User: How does an antibody grip a site where arginines crowd among acidic and nonpolar side chains? The target is ribosome-binding factor A from Brockia lithotrophica.

Target: MGKVRAMRVAEGIRREVGELLLRGVKDPRLKHFHVTRVEVSQDLSVARVHVGFLGPEAEEAAAFAALERAAGFFRSEVGKVLGLRHAPEIRFHLDPSARHSQRIQELLREVREEASASPGFAQDSQEPERGTFEEPHG

Starting Fv: VH: EVQLVESGGGLVQPGGSLRLSCSASGFTFRFDFMHWVRQVPGKGLVWISFTDSQEDYTAYADSVRGRFIISRDNAKNTLYLEMNNLRGEDTAVYYCARERINSDDWGQGTLVTVSS VL: DIQLTQSPDSLAVSLGERATINCKSSQSLFDDELGRDLLNWYQQRPGQPPRLLIHWASRRASGVPDRFSGSGFGTDFTLTITSLQAEDVAIYYCQQDFDETYTFGQGTKLEIK

Computed backbone of the complex, before any changes:
Amino acid sequence: MGKVRAMRVAEGIRREVGELLLRGVKDPRLKHFHVTRVEVSQDLSVARVHVGFLGPEAEEAAAFAALERAAGFFRSEVGKVLGLRHAPEIRFHLDPSARHSQRIQELLREVREEASASPGFAQDSQEPERGTFEEPHG
Amino acid sequence: EVQLVESGGGLVQPGGSLRLSCSASGFTFRFDFMHWVRQVPGKGLVWISFTDSQEDYTAYADSVRGRFIISRDNAKNTLYLEMNNLRGEDTAVYYCARERINSDDWGQGTLVTVSS
Amino acid sequence: DIQLTQSPDSLAVSLGERATINCKSSQSLFDDELGRDLLNWYQQRPGQPPRLLIHWASRRASGVPDRFSGSGFGTDFTLTITSLQAEDVAIYYCQQDFDETYTFGQGTKLEIK
Repeated sequence: MGKVRAMRVAEGIRREVGELLLRGVKDPRLKHFHVTRVEVSQDLSVARVHVGFLGPEAEEAAAFAALERAAGFFRSEVGKVLGLRHAPEIRFHLDPSARHSQRIQELLREVREEASASPGFAQDSQEPERGTFEEPHG
Repeated sequence: EVQLVESGGGLVQPGGSLRLSCSASGFTFRFDFMHWVRQVPGKGLVWISFTDSQEDYTAYADSVRGRFIISRDNAKNTLYLEMNNLRGEDTAVYYCARERINSDDWGQGTLVTVSS
Repeated sequence: DIQLTQSPDSLAVSLGERATINCKSSQSLFDDELGRDLLNWYQQRPGQPPRLLIHWASRRASGVPDRFSGSGFGTDFTLTITSLQAEDVAIYYCQQDFDETYTFGQGTKLEIK
């Protein structure tokens, strides 16, 4: 019972935080974040919001600190939009998996450097899922 | 605009199988909870099944548990309902529906008829 | 399973008047953690799929006119339609999302007198 309830709130939070990161914040450091997953406690008191950072690596720590300082803003907006009487506390967690994938692809490219004269090799960088950012009614 | 289009309905014999599809467009399908709901013509609505956005959790009405399988392919923006061991009481219009906190979207439905 | 019983099964109301539809649940739908009653109202016009009218007992869905309102608590809920219009001819369903069975009420047919 509580599991489904927490899942519904988590999906709502994922959507709303994603929208806020895309369109609701002015700080340019925060625009490099995207939500990878959200976990909500069974009593709905805490939401763990996992984010990936696709900006310059040197800026990641400062940008994440700014995101953490904005947690109260995200909590307030989530509570309003979802109609929650008691909005969960928002705790951001940095997810390294997007940067990991980039490093793996860079290593593969380096291994192929002698064969890199192959002109037809296409490199596709796939963004993590950003479907809410394509909301058609923007 | 948001569109949900069901397909795969038709006439099937008792004990047979069908697979329904629901093609989604106009929204970011991979973030939404999706449902199947059926309606016998002239009768009320009956919920069948739902899946969360990543197919990590699914639930079924007792009347279809063990016979129906909900699934989704987020890369193709498509929801599925595999219906096995069909019975006469499974005859209905089947709707797919998108769940959002303060809104929903429904398809026009696809008719499944289970008859000898 | 949570059972939802609507009353009346049908009603006829004059244009511009008020219609009232009740829904009674076999158990409380109040969720302590959300602070909300998890009962929804749907409208199904002839030949159309259903659409959400009221979410969590009293929250109007997007695009729903102000003449639709929901109220109630625990086990007893009411859908009220004021200033009834011709396009309000439909079957109305209550539905719960308190547990994983997502039960609908049996429906209430609204006609113009």

Expert: It must accommodate those charges while covering nonpolar surface. All structures and binding outcomes here are predictions, with no measured affinities behind them. Numbering is sequential along each chain.

User: Light-chain Glu33 touches target Arg5, Asp43 and Leu44. What does proline in its place do?

Expert: The mutant outperforms the start in silico and becomes the current lead. The pose shifts, and proline rests against Asp43 and Leu44. Removing a negative charge beside Asp43 probably helps.

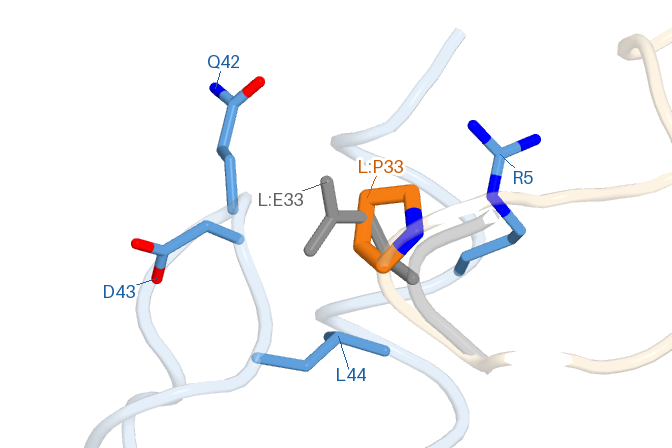
Proline (orange) replaces light-chain Glu33 (gray) near target Arg5, Asp43 and Leu44 (blue). These views use one predicted model apiece and draw its polar contacts as dashes; only those that persist from model to model count as bonds in the text.

User: What about phenylalanine in place of light-chain Tyr102, which packs against and hydrogen-bonds to target Arg8?

Expert: It underperforms in silico. The ring still meets Arg8, but the hydrogen bond goes with the hydroxyl, the likely cost.

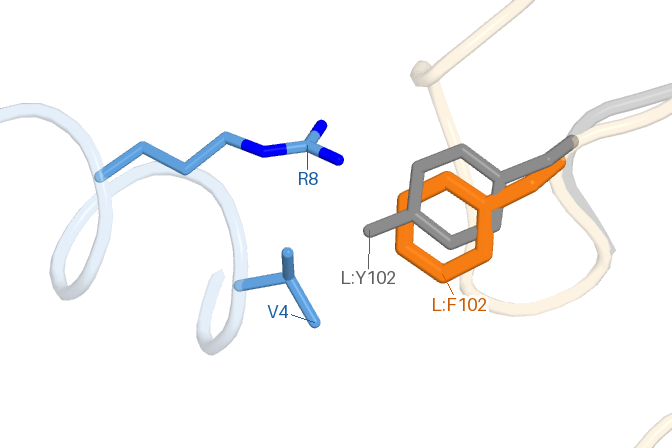
Phenylalanine replaces light-chain Tyr102 near target Val4 and Arg8.

User: Take alanine in place of heavy-chain Asp52, aspartate in place of heavy-chain Glu99, and tryptophan in place of light-chain Asp31. The originals respectively touch target Met7, pair with Arg8 and pair with Arg5.

Expert: Together they outperform the current lead in silico and are carried forward. In a shifted pose, Ala52 grazes target Glu11, Asp99 keeps the Arg8 salt bridge, and Trp31 covers Arg5, Ala6, Val9 and Leu44. Heavy-chain Ser53 and Gln54 gain backbone hydrogen bonds to Glu11. No single substitution can be credited.

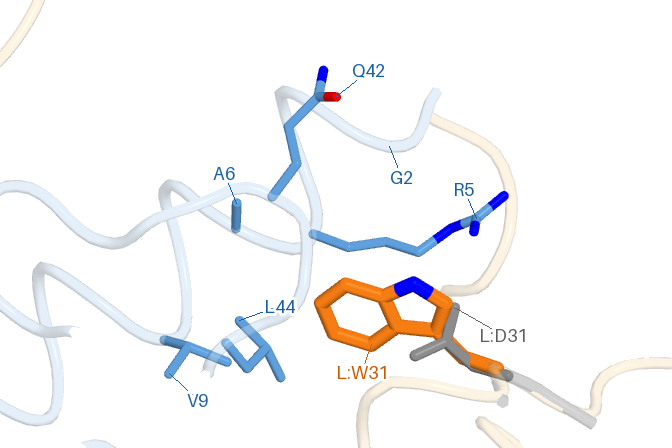
Tryptophan replaces light-chain Asp31 near target Arg5, Ala6, Val9 and Leu44.

User: Heavy-chain Arg30 hydrogen-bonds to target Arg14 through its backbone, and light-chain Leu34 touches target Leu44. Suppose serine and phenylalanine replace them, respectively?

Expert: In silico, the pair underperforms. Ser30 only brushes Arg14, while Phe34 reaches target Val9, Leu44, Leu84 and Pro88 and forms a backbone hydrogen bond with Arg85. Heavy-chain Gln54 loses contacts, but the cause of the decline is unclear.

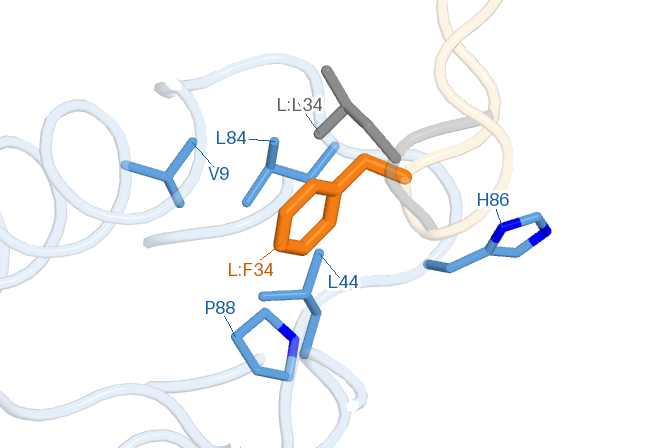
Phenylalanine replaces light-chain Leu34 near target Val9, Leu44, Leu84 and Pro88, with the old binder overlaid on the new pose.

User: And just glycine in place of heavy-chain Arg30, with its bond to target Arg14?

Expert: This roughly matches the current lead in silico and is not kept. Glycine preserves the backbone bond, suggesting the side chain is dispensable.

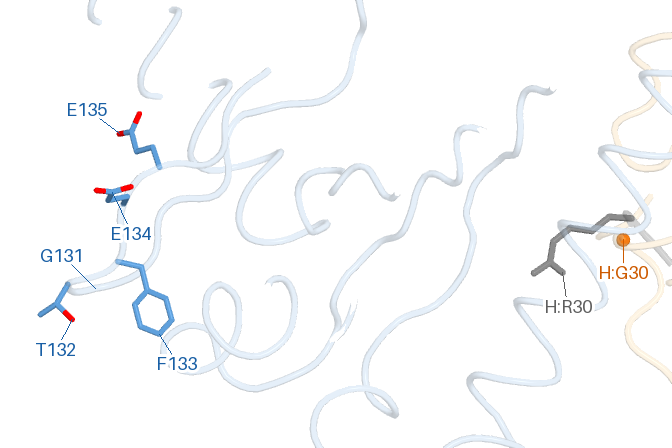
Glycine replaces heavy-chain Arg30 near target Phe133, Glu134 and Glu135.

User: What of phenylalanine in place of light-chain Leu34 with serine in place of light-chain Arg59? The originals touch target Leu44 and Gly83, respectively.

Expert: That mutant underperforms by a wide margin in silico. Phe34 again reaches the nonpolar patch, Ser59 makes no lasting contact, and the pose shifts, breaking hydrogen bonds to target Glu11. The bulky ring may displace the antibody, though losing Arg59 could also matter.

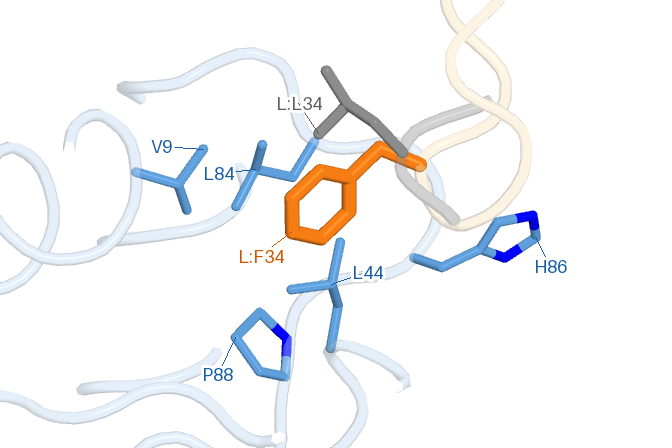
Phenylalanine replaces light-chain Leu34 beside target Val9, Leu44, Leu84 and Pro88.

User: Heavy-chain Arg100 pairs with target Glu19 and lies against the like-charged Arg15, bonding to it through the backbone. How does glutamate fare there?

Expert: It underperforms in silico. Glutamate gains a salt bridge to Arg15 but gives up the backbone bond and the Glu19 pairing. With target Glu16 also nearby, this spot probably suits a positive charge.

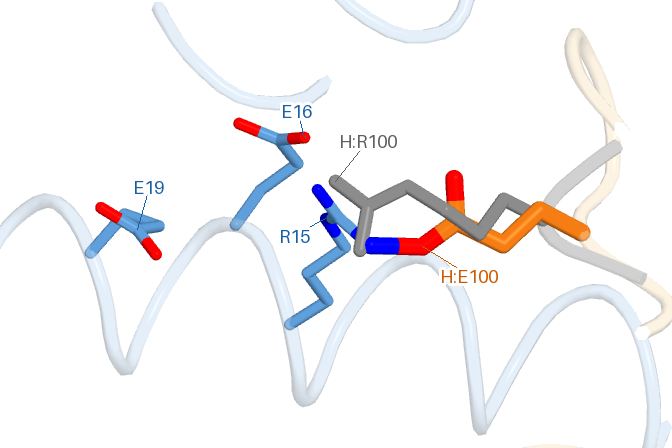
Glutamate replaces heavy-chain Arg100 near target Arg15, Glu16 and Glu19.

User: Consider glycine in place of heavy-chain Arg30, bonded to target Arg14, plus valine in place of heavy-chain Phe50, which touches target Val4.

Expert: The result is about level in silico, so the current lead stays. Gly30 retains the backbone bond, and Val50 falls short of Val4, suggesting that contact contributes little.

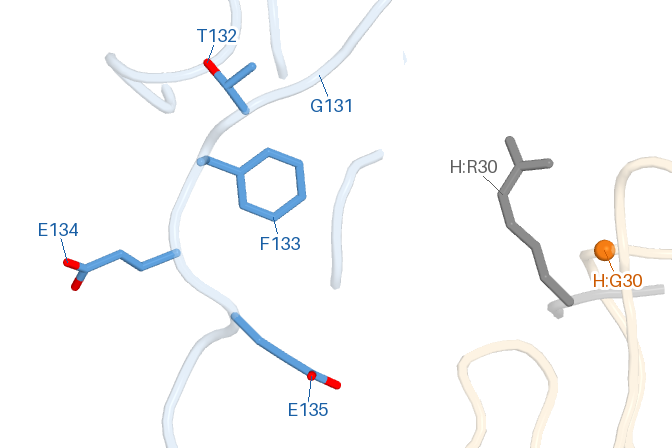
Glycine replaces heavy-chain Arg30 beside target Phe133, Glu134 and Glu135.

User: What about aspartate in place of heavy-chain Phe31, with glutamates in place of heavy-chain Arg100 and light-chain Leu38? Phe31 skims target Glu11 and Arg14, Arg100 engages Arg15 and Glu19, and Leu38 touches Arg5.

Expert: In silico this underperforms severely, and no reliable binding arrangement emerges. The added acids may be too much for a surface with its own glutamates, but there are no dependable contacts to judge by.

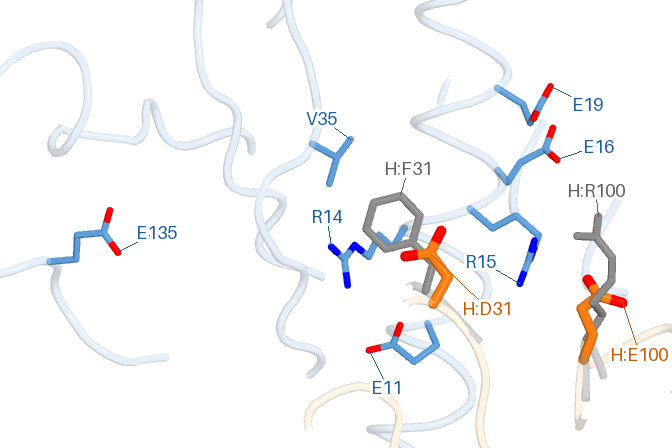
Aspartate and glutamate replace heavy-chain Phe31 and Arg100 near target Glu11, Arg14, Arg15 and Glu19.

User: Suppose tyrosine goes in place of heavy-chain Phe31, which skims target Glu11 and Arg14, and glutamine in place of light-chain Gly35, which grazes target Arg85?

Expert: The mutant outperforms the current lead in silico and takes over. Tyr31 lies against target Arg14, Arg15 and Gly18, while Gln35 remains marginal. A polar-tipped ring plausibly suits those arginines, although neither substitution is tested alone.

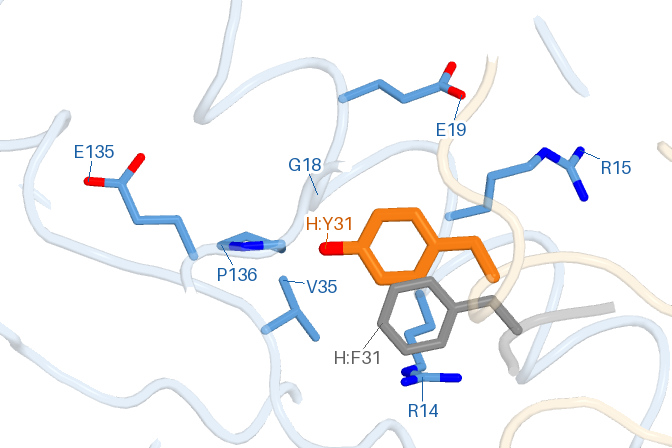
Tyrosine replaces heavy-chain Phe31 near target Arg14, Arg15 and Gly18.

User: Heavy-chain Arg30 now touches target Glu135 and Pro136 as well as bonding to the like-charged Arg14. What does serine in its place do?

Expert: It ties approximately in silico and is set aside. The backbone bond survives, and the lost contacts with the target's tail seem unimportant.

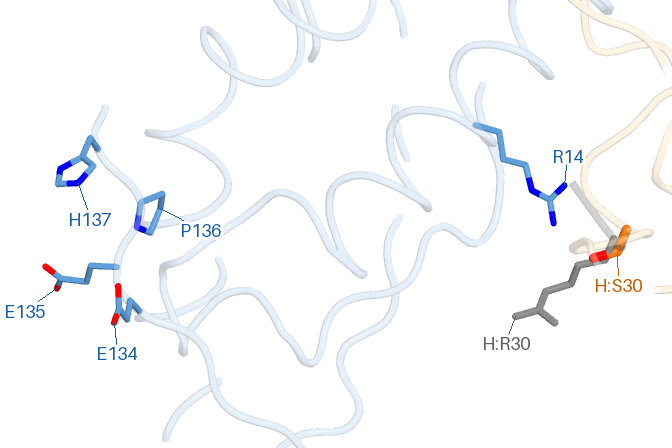
Serine replaces heavy-chain Arg30 near target Arg14, Glu135 and Pro136.

User: Try proline in place of light-chain Leu38, isoleucine in place of light-chain Asp97, and arginine in place of light-chain Phe98. Asp97 pairs with target Arg8, and the others pack against Arg5.

Expert: The combination underperforms in silico. Pro38 loses contact, Ile97 cannot form the salt bridge, and Arg98 keeps a backbone hydrogen bond but brings positive charge beside Arg5. Any of these could contribute.

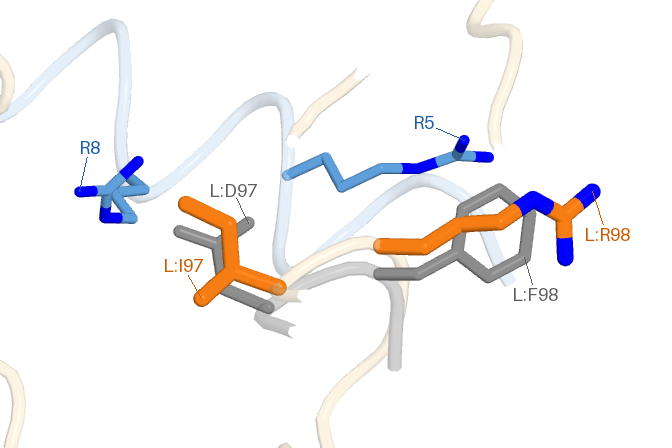
Isoleucine and arginine replace light-chain Asp97 and Phe98 near target Arg5 and Arg8.

User: Heavy-chain Gln54 touches target Glu11, Arg14, Arg37 and Val38, while light-chain Asp32 has no stable contact. What if they become glutamate and lysine, respectively?

Expert: In silico, the mutant underperforms. The pose moves, and Glu54 pairs with Arg14 but loses the other contacts, including hydrogen bonds to Glu11 and Val38. Repulsion from Glu11 is plausible, though Lys32, still out of contact, may act indirectly.

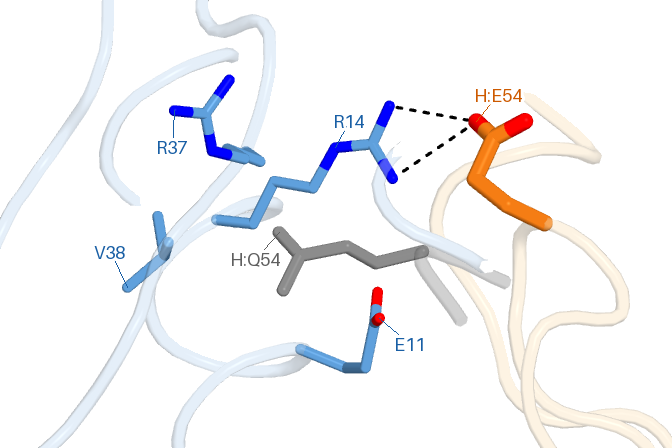
Glutamate replaces heavy-chain Gln54 near target Glu11, Arg14, Arg37 and Val38.

User: How about serine in place of heavy-chain Asp104, which has no lasting contact, and aspartate in place of light-chain Trp31, which covers target Arg5, Ala6, Val9 and Leu44?

Expert: They perform much like the current lead in silico and are not adopted. Ser104 stays clear of the target, and Asp31 restores the Arg5 salt bridge in a shifted pose. Charge pairing may offset the lost packing, so tryptophan does not appear essential.

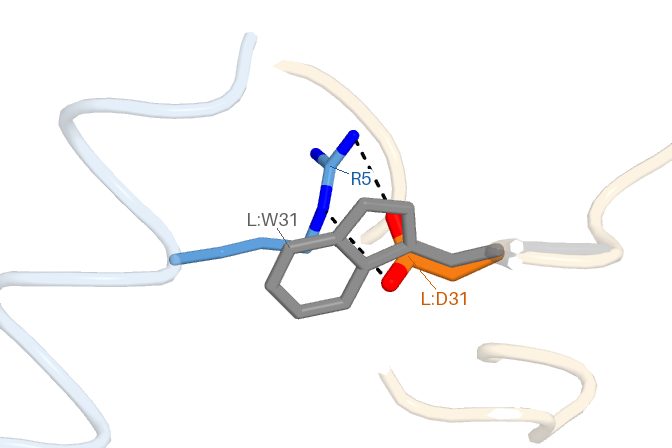
Aspartate replaces light-chain Trp31 near target Arg5, with the old binder overlaid on the new pose.

User: And isoleucine in place of light-chain Leu34, which touches target Leu44?

Expert: The substitution underperforms in silico. Isoleucine meets target Leu84 instead, and heavy-chain Gln54 loses touch with Arg37 and Val38. Since both phenylalanine mutants also decline, leucine's shape probably matters.

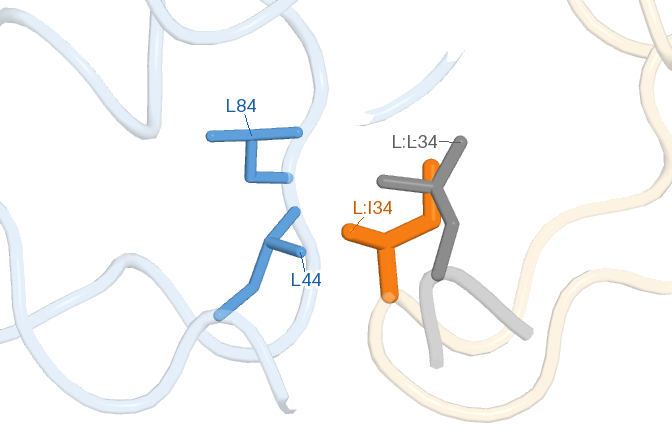
Isoleucine replaces light-chain Leu34 near target Leu44 and Leu84.

User: Which design comes out best, and what does this target want?

Expert: The best carries heavy-chain Tyr31, Ala52 and Asp99 with light-chain Trp31, Pro33 and Gln35. It far outperforms the start in silico, with a confidently predicted interface.

Best design: VH: EVQLVESGGGLVQPGGSLRLSCSASGFTFRYDFMHWVRQVPGKGLVWISFTASQEDYTAYADSVRGRFIISRDNAKNTLYLEMNNLRGEDTAVYYCARDRINSDDWGQGTLVTVSS VL: DIQLTQSPDSLAVSLGERATINCKSSQSLFWDPLQRDLLNWYQQRPGQPPRLLIHWASRRASGVPDRFSGSGFGTDFTLTITSLQAEDVAIYYCQQDFDETYTFGQGTKLEIK

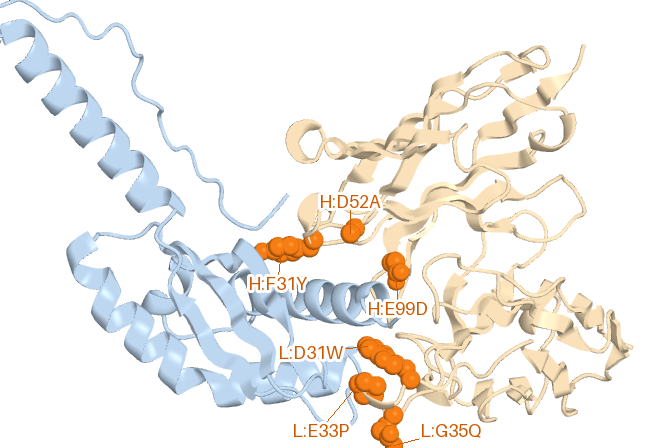
The final complex shows the target in pale blue, the binder in pale orange and the changed side chains as orange spheres.

The predictions favor acids at heavy-chain 99 and light-chain 97 to pair with target Arg8, and arginine at heavy-chain 100 for target Glu16 and Glu19. They favor tyrosine at heavy-chain 31 against target Arg14 and Arg15, and neutral hydrogen-bonding residues at heavy-chain 53 and 54 around Glu11. Near target Leu44, they prefer light-chain Pro33 and Leu34, with tryptophan or aspartate at light-chain 31 facing Arg5. Light-chain Tyr102 seems worth keeping, while heavy-chain 30 tolerates small residues.

They disfavor reshaping light-chain Leu34, placing positive charge beside target Arg5, and adding acids to chase arginines that have glutamate neighbors.